# Reading a Carrier Protein's Serine Site, One Change at a Time

At the heart of this site is a serine. In proteins of this family, it is the residue that carries the phosphopantetheine arm. A phenylalanine follows it, greasy residues lie around it, and acidic side chains are scattered between them. A binder here has to deal with both grease and negative charge.

The target is a phosphopantetheine-binding protein from Micromonosporaceae, and the binder is an antibody Fv, with a heavy chain (VH) and a light chain (VL). Structures and outcomes alike are computed; no experiment stands behind them.

Target sequence: MIIESPVDTPSVPWHPRYEQVLREHLPDAAATLRGSDSLFDLGLDSFDMVELLVALEAAFGVIFPDETLTADTFATVGSLWAALAELLPTPPDGLADNSPPRADDRSGGR

Starting binder: VH: EVQLQQSGPELVKPGASVKISCKTSGYTFTEIGMYWVKQSLGKSLEWIGGNLLADGKITYKQFFKGKATLTVDKSSSTAYMELRSLTSEDSAVYYCARLFLIGRRIETFWGQGTSVTVSS VL: DIVMTQSQKFMSTSVGDRVSVTCKSSQNVRNRVAWYQQKPGQSPKALIYSASTRYSGVPDHFTGSGSGTDFTLTISNVQSADLAEYFCQQSYGGRMTFGGGTKLEIK

Numbering runs straight along each chain. The serine is target Ser46, and its neighbour is Phe47. Each mutant is compared with the template, meaning the best design so far.

## CDR-H1 and CDR-H2 over the serine

In the template, VH Ile32 packs on target Ser46 and Met49, and its backbone hydrogen-bonds to Ser46. VH Thr30 grazes Leu69, and VL Tyr55 grazes Phe47. How do VH Ile32 to Tyr, VH Thr30 to Pro and VL Tyr55 to Phe together affect recognition of the target?

Result: Recognition is predicted to suffer badly, so the template stays. Tyr32 reaches Met49 and Leu69 but loses Ser46, Pro30 has no steady contact, and Phe55 now packs on Phe47. The larger, more polar tyrosine may suit this spot less well than isoleucine, but the three changes can't be separated.

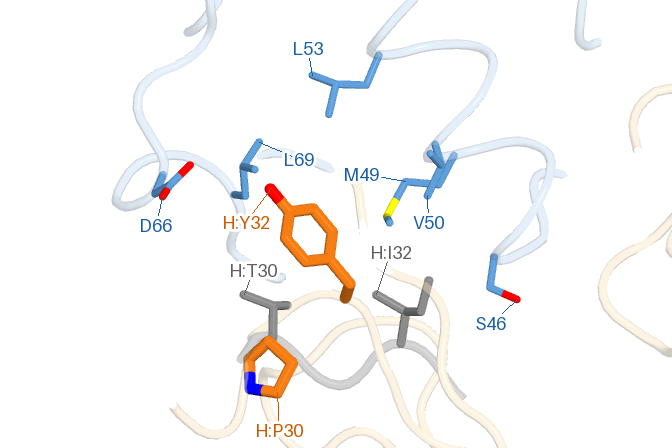
VH Ile32 to Tyr and Thr30 to Pro near target Ser46, Met49, Val50, Leu53, Asp66 and Leu69, with old side chains gray, new ones orange and target residues blue. These views use one predicted model apiece and draw its polar contacts as dashes; some don't hold up in repeat predictions, and the text doesn't count them.

VH Ala54 sits in CDR-H2 and touches target Ala71. What does Ala54 to Arg do to binding?

Result: Nothing notable; predicted binding holds steady, and the template is kept. Arg54 still meets only Ala71. A long charged side chain probably gains little from such a small, greasy partner.

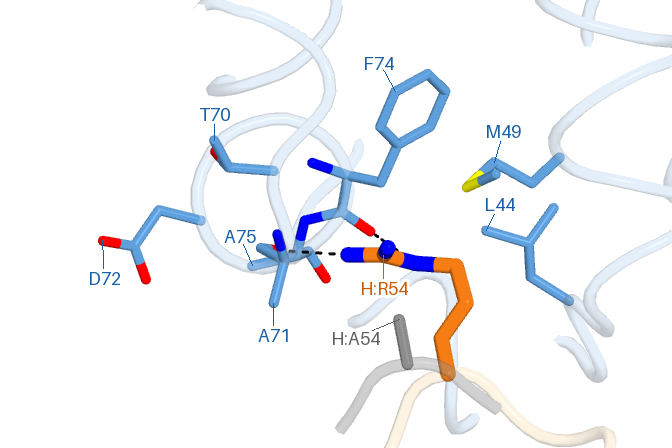
VH Ala54 to Arg, with target Leu44, Met49, Thr70, Ala71, Asp72, Phe74 and Ala75.

## CDR-H3 and the light chain beside it

VH Arg104 forms salt bridges with target Glu57 and Asp66, packs on Leu53, Val54 and Glu57, and its side chain hydrogen-bonds to the backbone of Phe64. VH Leu99 packs on Phe47, while VL Arg32 pairs with Asp45 and Asp48. Do VH Arg104 to Lys, VH Leu99 to Ile and VL Arg32 to Lys make a better or a worse binder?

Result: Neither; the mutant is predicted to be comparable, and the template stands. Lys104 keeps Glu57 but loses Asp66, Lys32 keeps both of its acidic partners, and Ile99 still packs on Phe47. Keeping the positive charges and the greasy contact may be why so little changes.

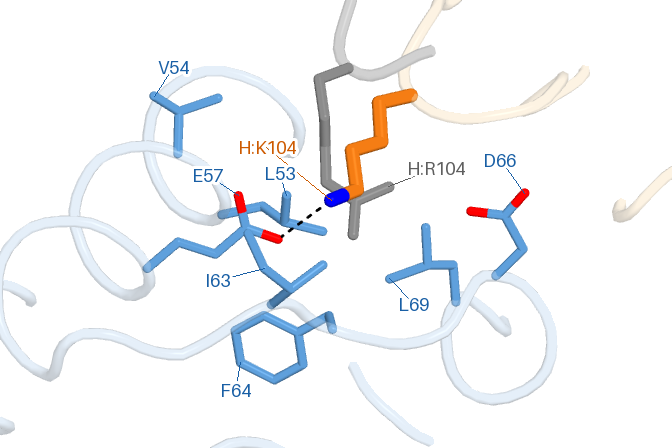
VH Arg104 to Lys, with target Leu53, Val54, Glu57, Ile63, Phe64, Asp66 and Leu69.

VH Leu101 packs on target Val50 and Leu69, and VH Ile106 on Phe47 and Val50. VL Ser91 only skims Asp45 and Phe47. If VH Leu101 to Pro, VH Ile106 to Tyr and VL Ser91 to Arg were made together, would the binder lose its grip?

Result: Yes, its grip is predicted to loosen greatly, and the template carries on. The modelled placement is too uncertain to read any new contacts. Rigid proline may disturb the loop, but the blame can't be divided among the three changes.

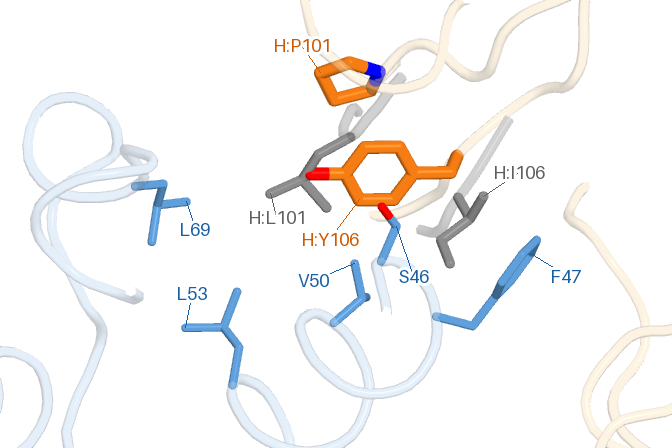
VH Ile106 to Tyr and Leu101 to Pro, the mutant laid onto the earlier design's pose, with target Ser46, Phe47, Val50, Leu53 and Leu69.

## CDR-H2 between Phe40 and Phe74

VH Leu52 holds target Ser46 through backbone hydrogen bonds. How does Leu52 to Val affect recognition?

Result: Recognition is predicted to look essentially the same, and the template is unchanged. Val52 keeps the same bonds, which fits, since they come from the backbone rather than the side chain.

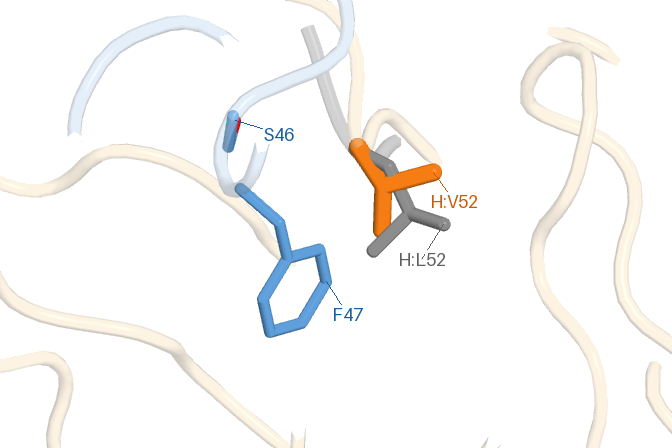
VH Leu52 to Val, with target Ser46 and Phe47.

Back at VH Ala54, whose one partner is target Ala71, what does Ala54 to Leu do to binding?

Result: It is predicted to strengthen binding, and this mutant becomes the template. Leu54 packs on Phe40 and Met49 as well as Ala71. A larger greasy side chain probably covers more of this greasy patch than alanine can.

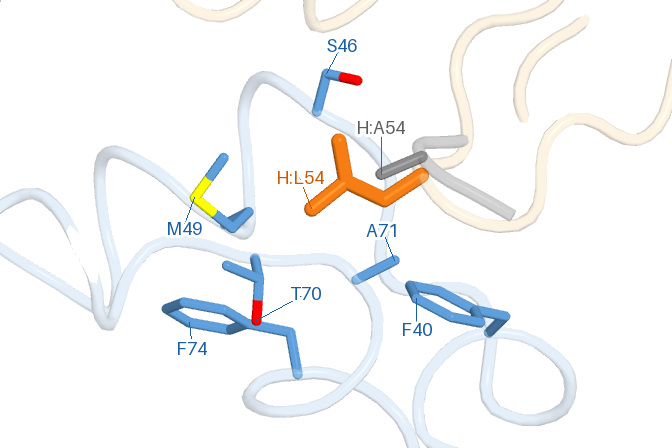
VH Ala54 to Leu, with target Phe40, Ser46, Met49, Thr70, Ala71 and Phe74.

VH Leu54 now packs on target Phe40, Met49 and Ala71, VH Leu101 packs on Val50, and VH Phe100 has no steady contact. Do Leu54 to Gly, Leu101 to Pro and Phe100 to Leu give a better or a worse binder?

Result: A much worse binder, by prediction, so the template stays. The pose shifts: Gly54 only brushes the target, Leu100 does little more, and backbone bonds to Ser46 from VH Ile32 and Leu52 are lost. Pro101 does pack on Val50, Leu53 and Leu69. Glycine has no side chain to fill the patch, though the other two changes may share the cost.

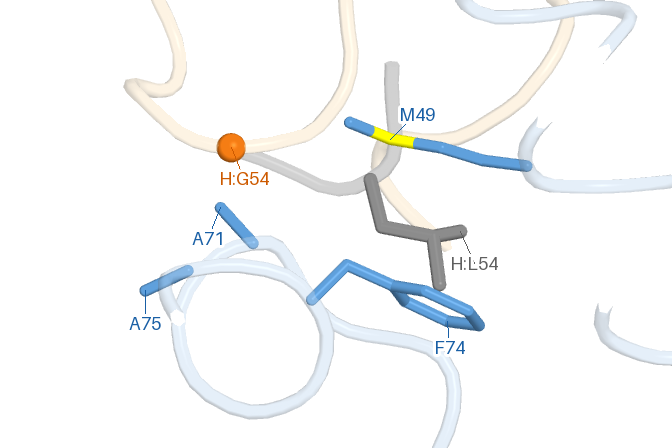
VH Leu54 to Gly, the old binder laid onto the new pose, with target Met49, Ala71, Phe74 and Ala75.

VH Leu52 packs on target Phe47 and bonds to Ser46 through its backbone. VH Asp55 packs on Phe40, and VL Tyr92 hydrogen-bonds to Asp28. If VH Leu52 to Trp, VH Asp55 to Thr and VL Tyr92 to Leu were made together, would the binder lose its grip?

Result: No, its grip is predicted to tighten, and all three changes pass into the template. Thr55 packs on Phe40, Asp45 and Met49, while Trp52 and Leu92 make only glancing contact. Removing a negative charge beside Asp45 may help, but the changes aren't tested apart.

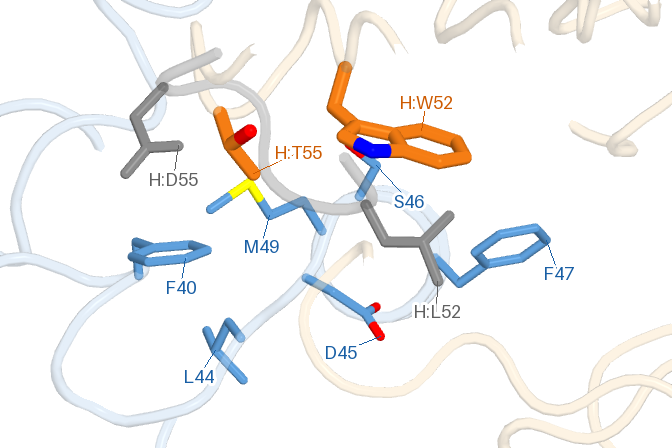
VH Asp55 to Thr and Leu52 to Trp, with target Phe40, Leu44, Asp45, Ser46, Phe47 and Met49.

## CDR-H3 against Phe47

VH Leu99 packs on target Phe47, and VH Ile106 on Phe47 and Val50. VL Gly93 skims Phe40 and Asp45. How do VH Leu99 to Pro, VH Ile106 to Leu and VL Gly93 to His affect recognition?

Result: Recognition is predicted to suffer severely, and the template remains. His93 gains packing on Pro27 and a hydrogen bond to the backbone of Gly43, and Pro99 still meets Phe47, but Leu106 loses Val50. Proline's rigidity may cost the loop more than the histidine adds, though the mix hides each share.

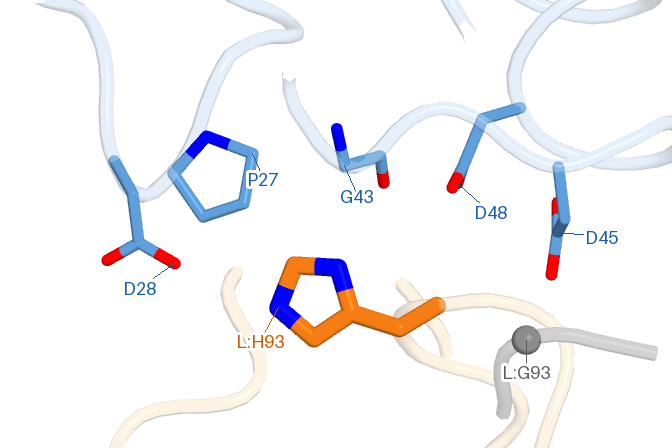
VL Gly93 to His, with target Pro27, Asp28, Gly43, Asp45 and Asp48.

VH Ile106, packed on target Phe47 and Val50, is next changed alone. What does Ile106 to Tyr do to binding?

Result: It is predicted to weaken binding greatly, and the template holds. Tyr106 keeps both partners and adds side-chain hydrogen bonds to the backbone of Ser46 and Phe47. The contacts here don't explain the drop; tyrosine's bulk may strain a tight spot.

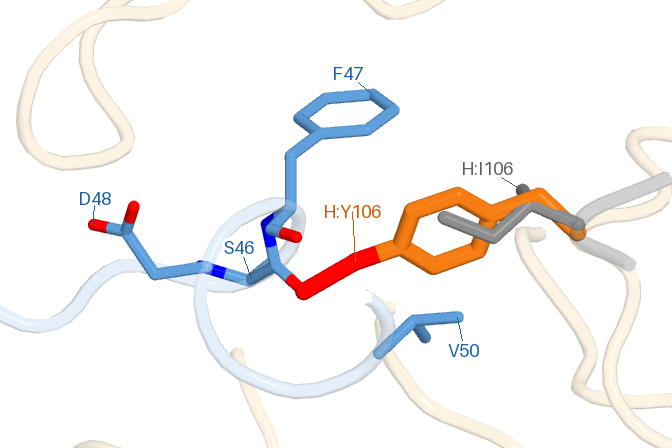
VH Ile106 to Tyr, with target Ser46, Phe47, Asp48 and Val50.

## The tip of CDR-H2

VH Leu54 now packs on target Met49, Thr70 and Phe74. Does Leu54 to Ile make a better or a worse binder?

Result: A worse binder, by prediction, so leucine stays in the template. Ile54 holds Met49 and Phe74 but loses Thr70. It is just as greasy, so the difference probably lies in its shape.

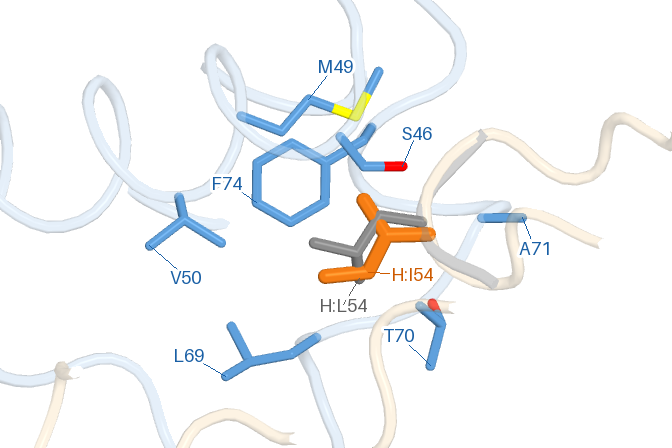
VH Leu54 to Ile, with target Ser46, Met49, Val50, Leu69, Thr70, Ala71 and Phe74.

Beside Leu54, VH Leu53 skims target Ser46, Thr70 and Ala71, and VL Ser50 hydrogen-bonds to Glu51. If VH Leu54 to Val, VH Leu53 to Gln and VL Ser50 to Asn were made, would the binder lose its grip?

Result: Yes, its grip is predicted to loosen greatly, and the template is kept. Val54 meets Phe40 and Met49 but not Thr70 or Phe74, Gln53 packs on Asp45, and Asn50 loses its bond to Glu51. Valine is smaller than leucine and may fill the patch less well, but no single change can be blamed.

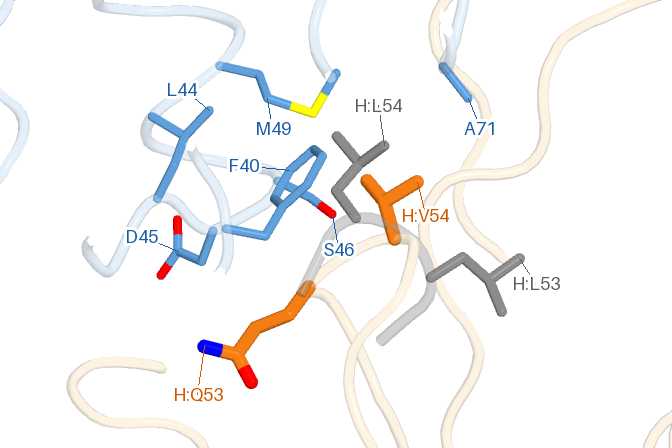
VH Leu54 to Val and Leu53 to Gln, the old binder laid onto the new pose, with target Phe40, Leu44, Asp45, Ser46, Met49 and Ala71.

## Charge, polarity and the edges

VH Arg104 still holds target Glu57 and Asp66 by salt bridges and the backbone of Phe64 by a hydrogen bond. How does Arg104 to Val affect recognition?

Result: Recognition is predicted to suffer, and arginine stays. Val104 packs only on Val54. An uncharged side chain can't pair with the acids, which is the likely reason.

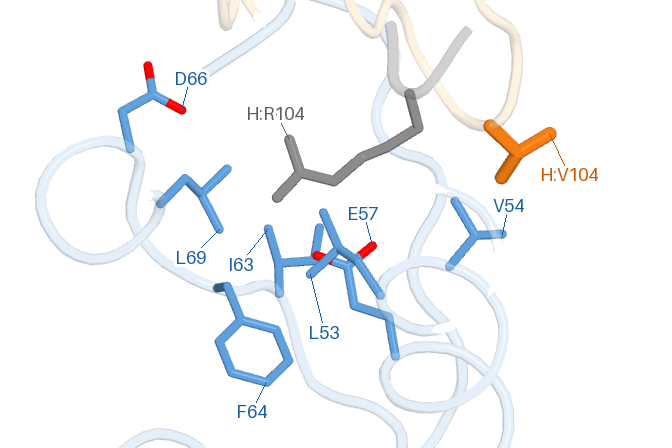
VH Arg104 to Val, with target Leu53, Val54, Glu57, Ile63, Phe64, Asp66 and Leu69.

VH Thr55 packs on target Phe40, Asp45 and Met49. What does Thr55 to Asn do to binding?

Result: It is predicted to weaken binding, so the template keeps threonine. Asn55 retains only Phe40, even as the backbones of VH Ile32 and Trp52 gain hydrogen bonds to Ser46. Asparagine's greater polarity may suit Met49 and Phe40 less well.

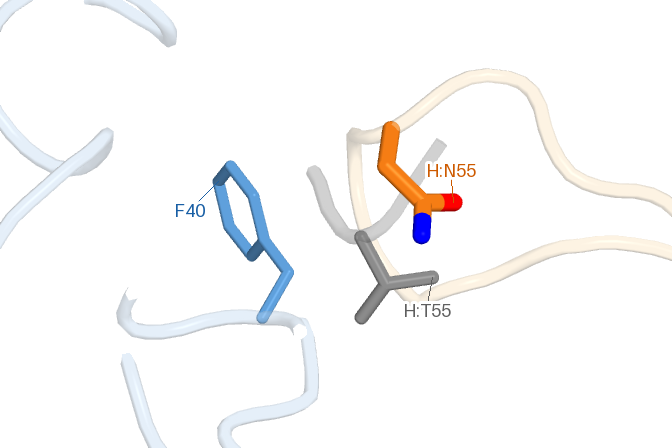
VH Thr55 to Asn, the old binder laid onto the new pose, with target Phe40.

VL Arg30 packs on target Pro27 and pairs with Asp48, VL Arg32 pairs with Asp48 and Glu51, and VH Ile32 packs on Val50. Do VL Arg30 to His, VL Arg32 to Lys and VH Ile32 to Tyr make a better or a worse binder?

Result: A much worse binder, by prediction, and the template is untouched. The pose shifts. His30 leaves Asp48 for Glu24, Lys32 keeps both salt bridges and adds His25, and Tyr32 packs on Val50 and Leu69. Histidine's weaker positive charge may contribute, but the three effects can't be told apart.

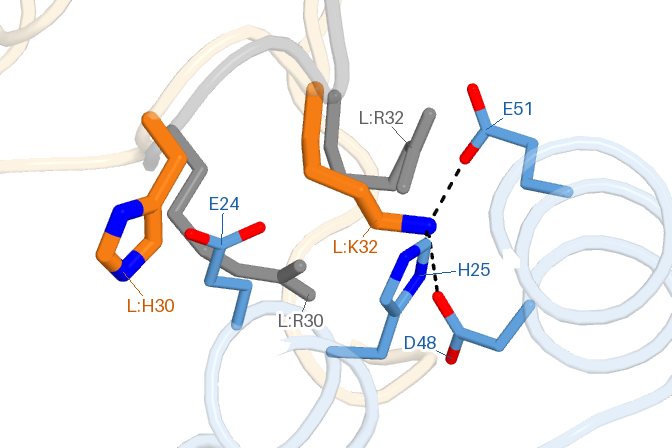
VL Arg32 to Lys and Arg30 to His, the old binder laid onto the new pose, with target Glu24, His25, Asp48 and Glu51.

VH Leu99 packs on target Phe47. If Leu99 to Tyr were made, would the binder lose its grip?

Result: Yes, its grip is predicted to loosen, and leucine remains in the template. Tyr99 still packs on Phe47, while VL Arg32 no longer does. Tyrosine's added size and polarity may fit poorly, though the contacts say little about why.

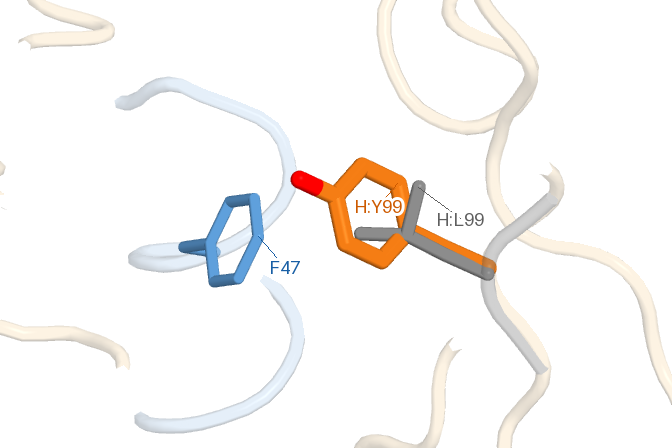
VH Leu99 to Tyr, with target Phe47.

VH Trp52 grazes target Ser46, VH Thr55 packs on Phe40, Asp45 and Met49, and VH Gly103 has no steady contact. How do Trp52 to Phe, Thr55 to Asn and Gly103 to Asn affect recognition?

Result: Recognition is predicted to suffer, and the template stays as it is. Phe52 gains backbone hydrogen bonds to Ser46, Asn55 keeps only Phe40, and Asn103 still touches nothing steadily. Asn55 alone is already predicted to be harmful, so it may account for the loss; the effect of Phe52 stays unclear.

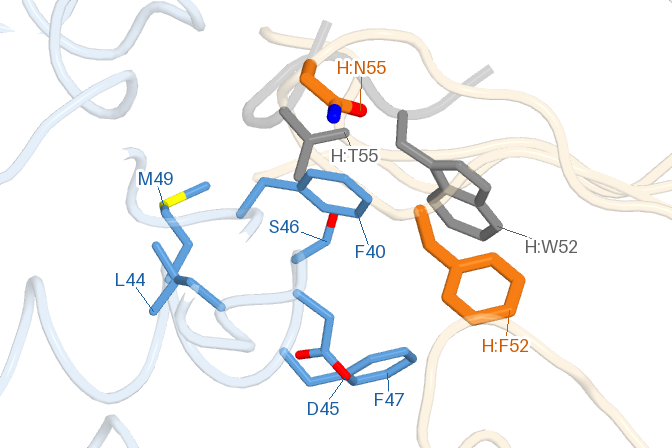
VH Thr55 to Asn and Trp52 to Phe, with target Phe40, Leu44, Asp45, Ser46, Phe47 and Met49.

The best design overall is therefore the one carrying VH Leu52 to Trp, Ala54 to Leu and Asp55 to Thr, with VL Tyr92 to Leu. It is predicted to bind far better than the start, through a confidently modelled interface.

Final design: VH: EVQLQQSGPELVKPGASVKISCKTSGYTFTEIGMYWVKQSLGKSLEWIGGNWLLTGKITYKQFFKGKATLTVDKSSSTAYMELRSLTSEDSAVYYCARLFLIGRRIETFWGQGTSVTVSS VL: DIVMTQSQKFMSTSVGDRVSVTCKSSQNVRNRVAWYQQKPGQSPKALIYSASTRYSGVPDHFTGSGSGTDFTLTISNVQSADLAEYFCQQSLGGRMTFGGGTKLEIK

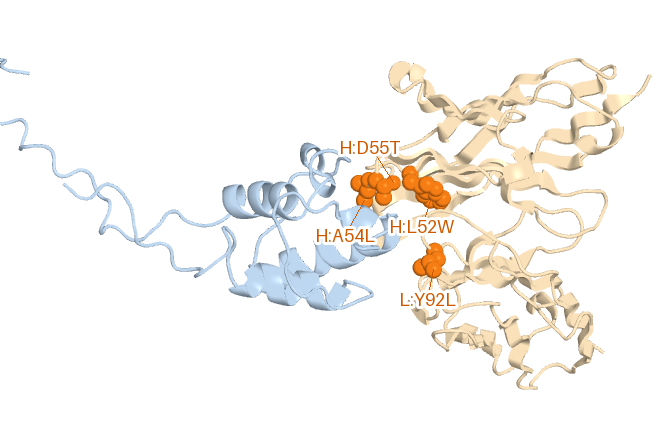
The whole final complex, target pale blue and binder pale orange, with the side chains that differ from the start as orange spheres.

## What this target wants from a binder

The predictions favor grease in the middle and positive charge around it. VH54 carries the clearest lesson: leucine does better than alanine or isoleucine, and arginine adds nothing over alanine. Glycine and valine appear only in mutants that do much worse, alongside other changes.

Close to Phe47 and Val50, the predictions favor a modest greasy side chain. Isoleucine at VH106 beats tyrosine by a wide margin, and leucine at VH99 beats tyrosine too. Extra contacts or hydrogen bonds there don't guarantee a better design. Proline at VH99 or VH101, and tyrosine at VH32, appear only in much worse mutants, always in company, so they are best treated with caution.

Facing Glu57 and Asp66, VH104 wants a positive charge: valine is worse, while lysine is tolerated in a combined mutant. VL30 and VL32 also face acids, and arginine serves at both, though neither is tested alone. At VH55, threonine is favored over asparagine, while its advantage over aspartate is seen only in combination. The gain that came with VH Trp52 and VL Leu92 is likewise shared, and their few contacts don't explain it.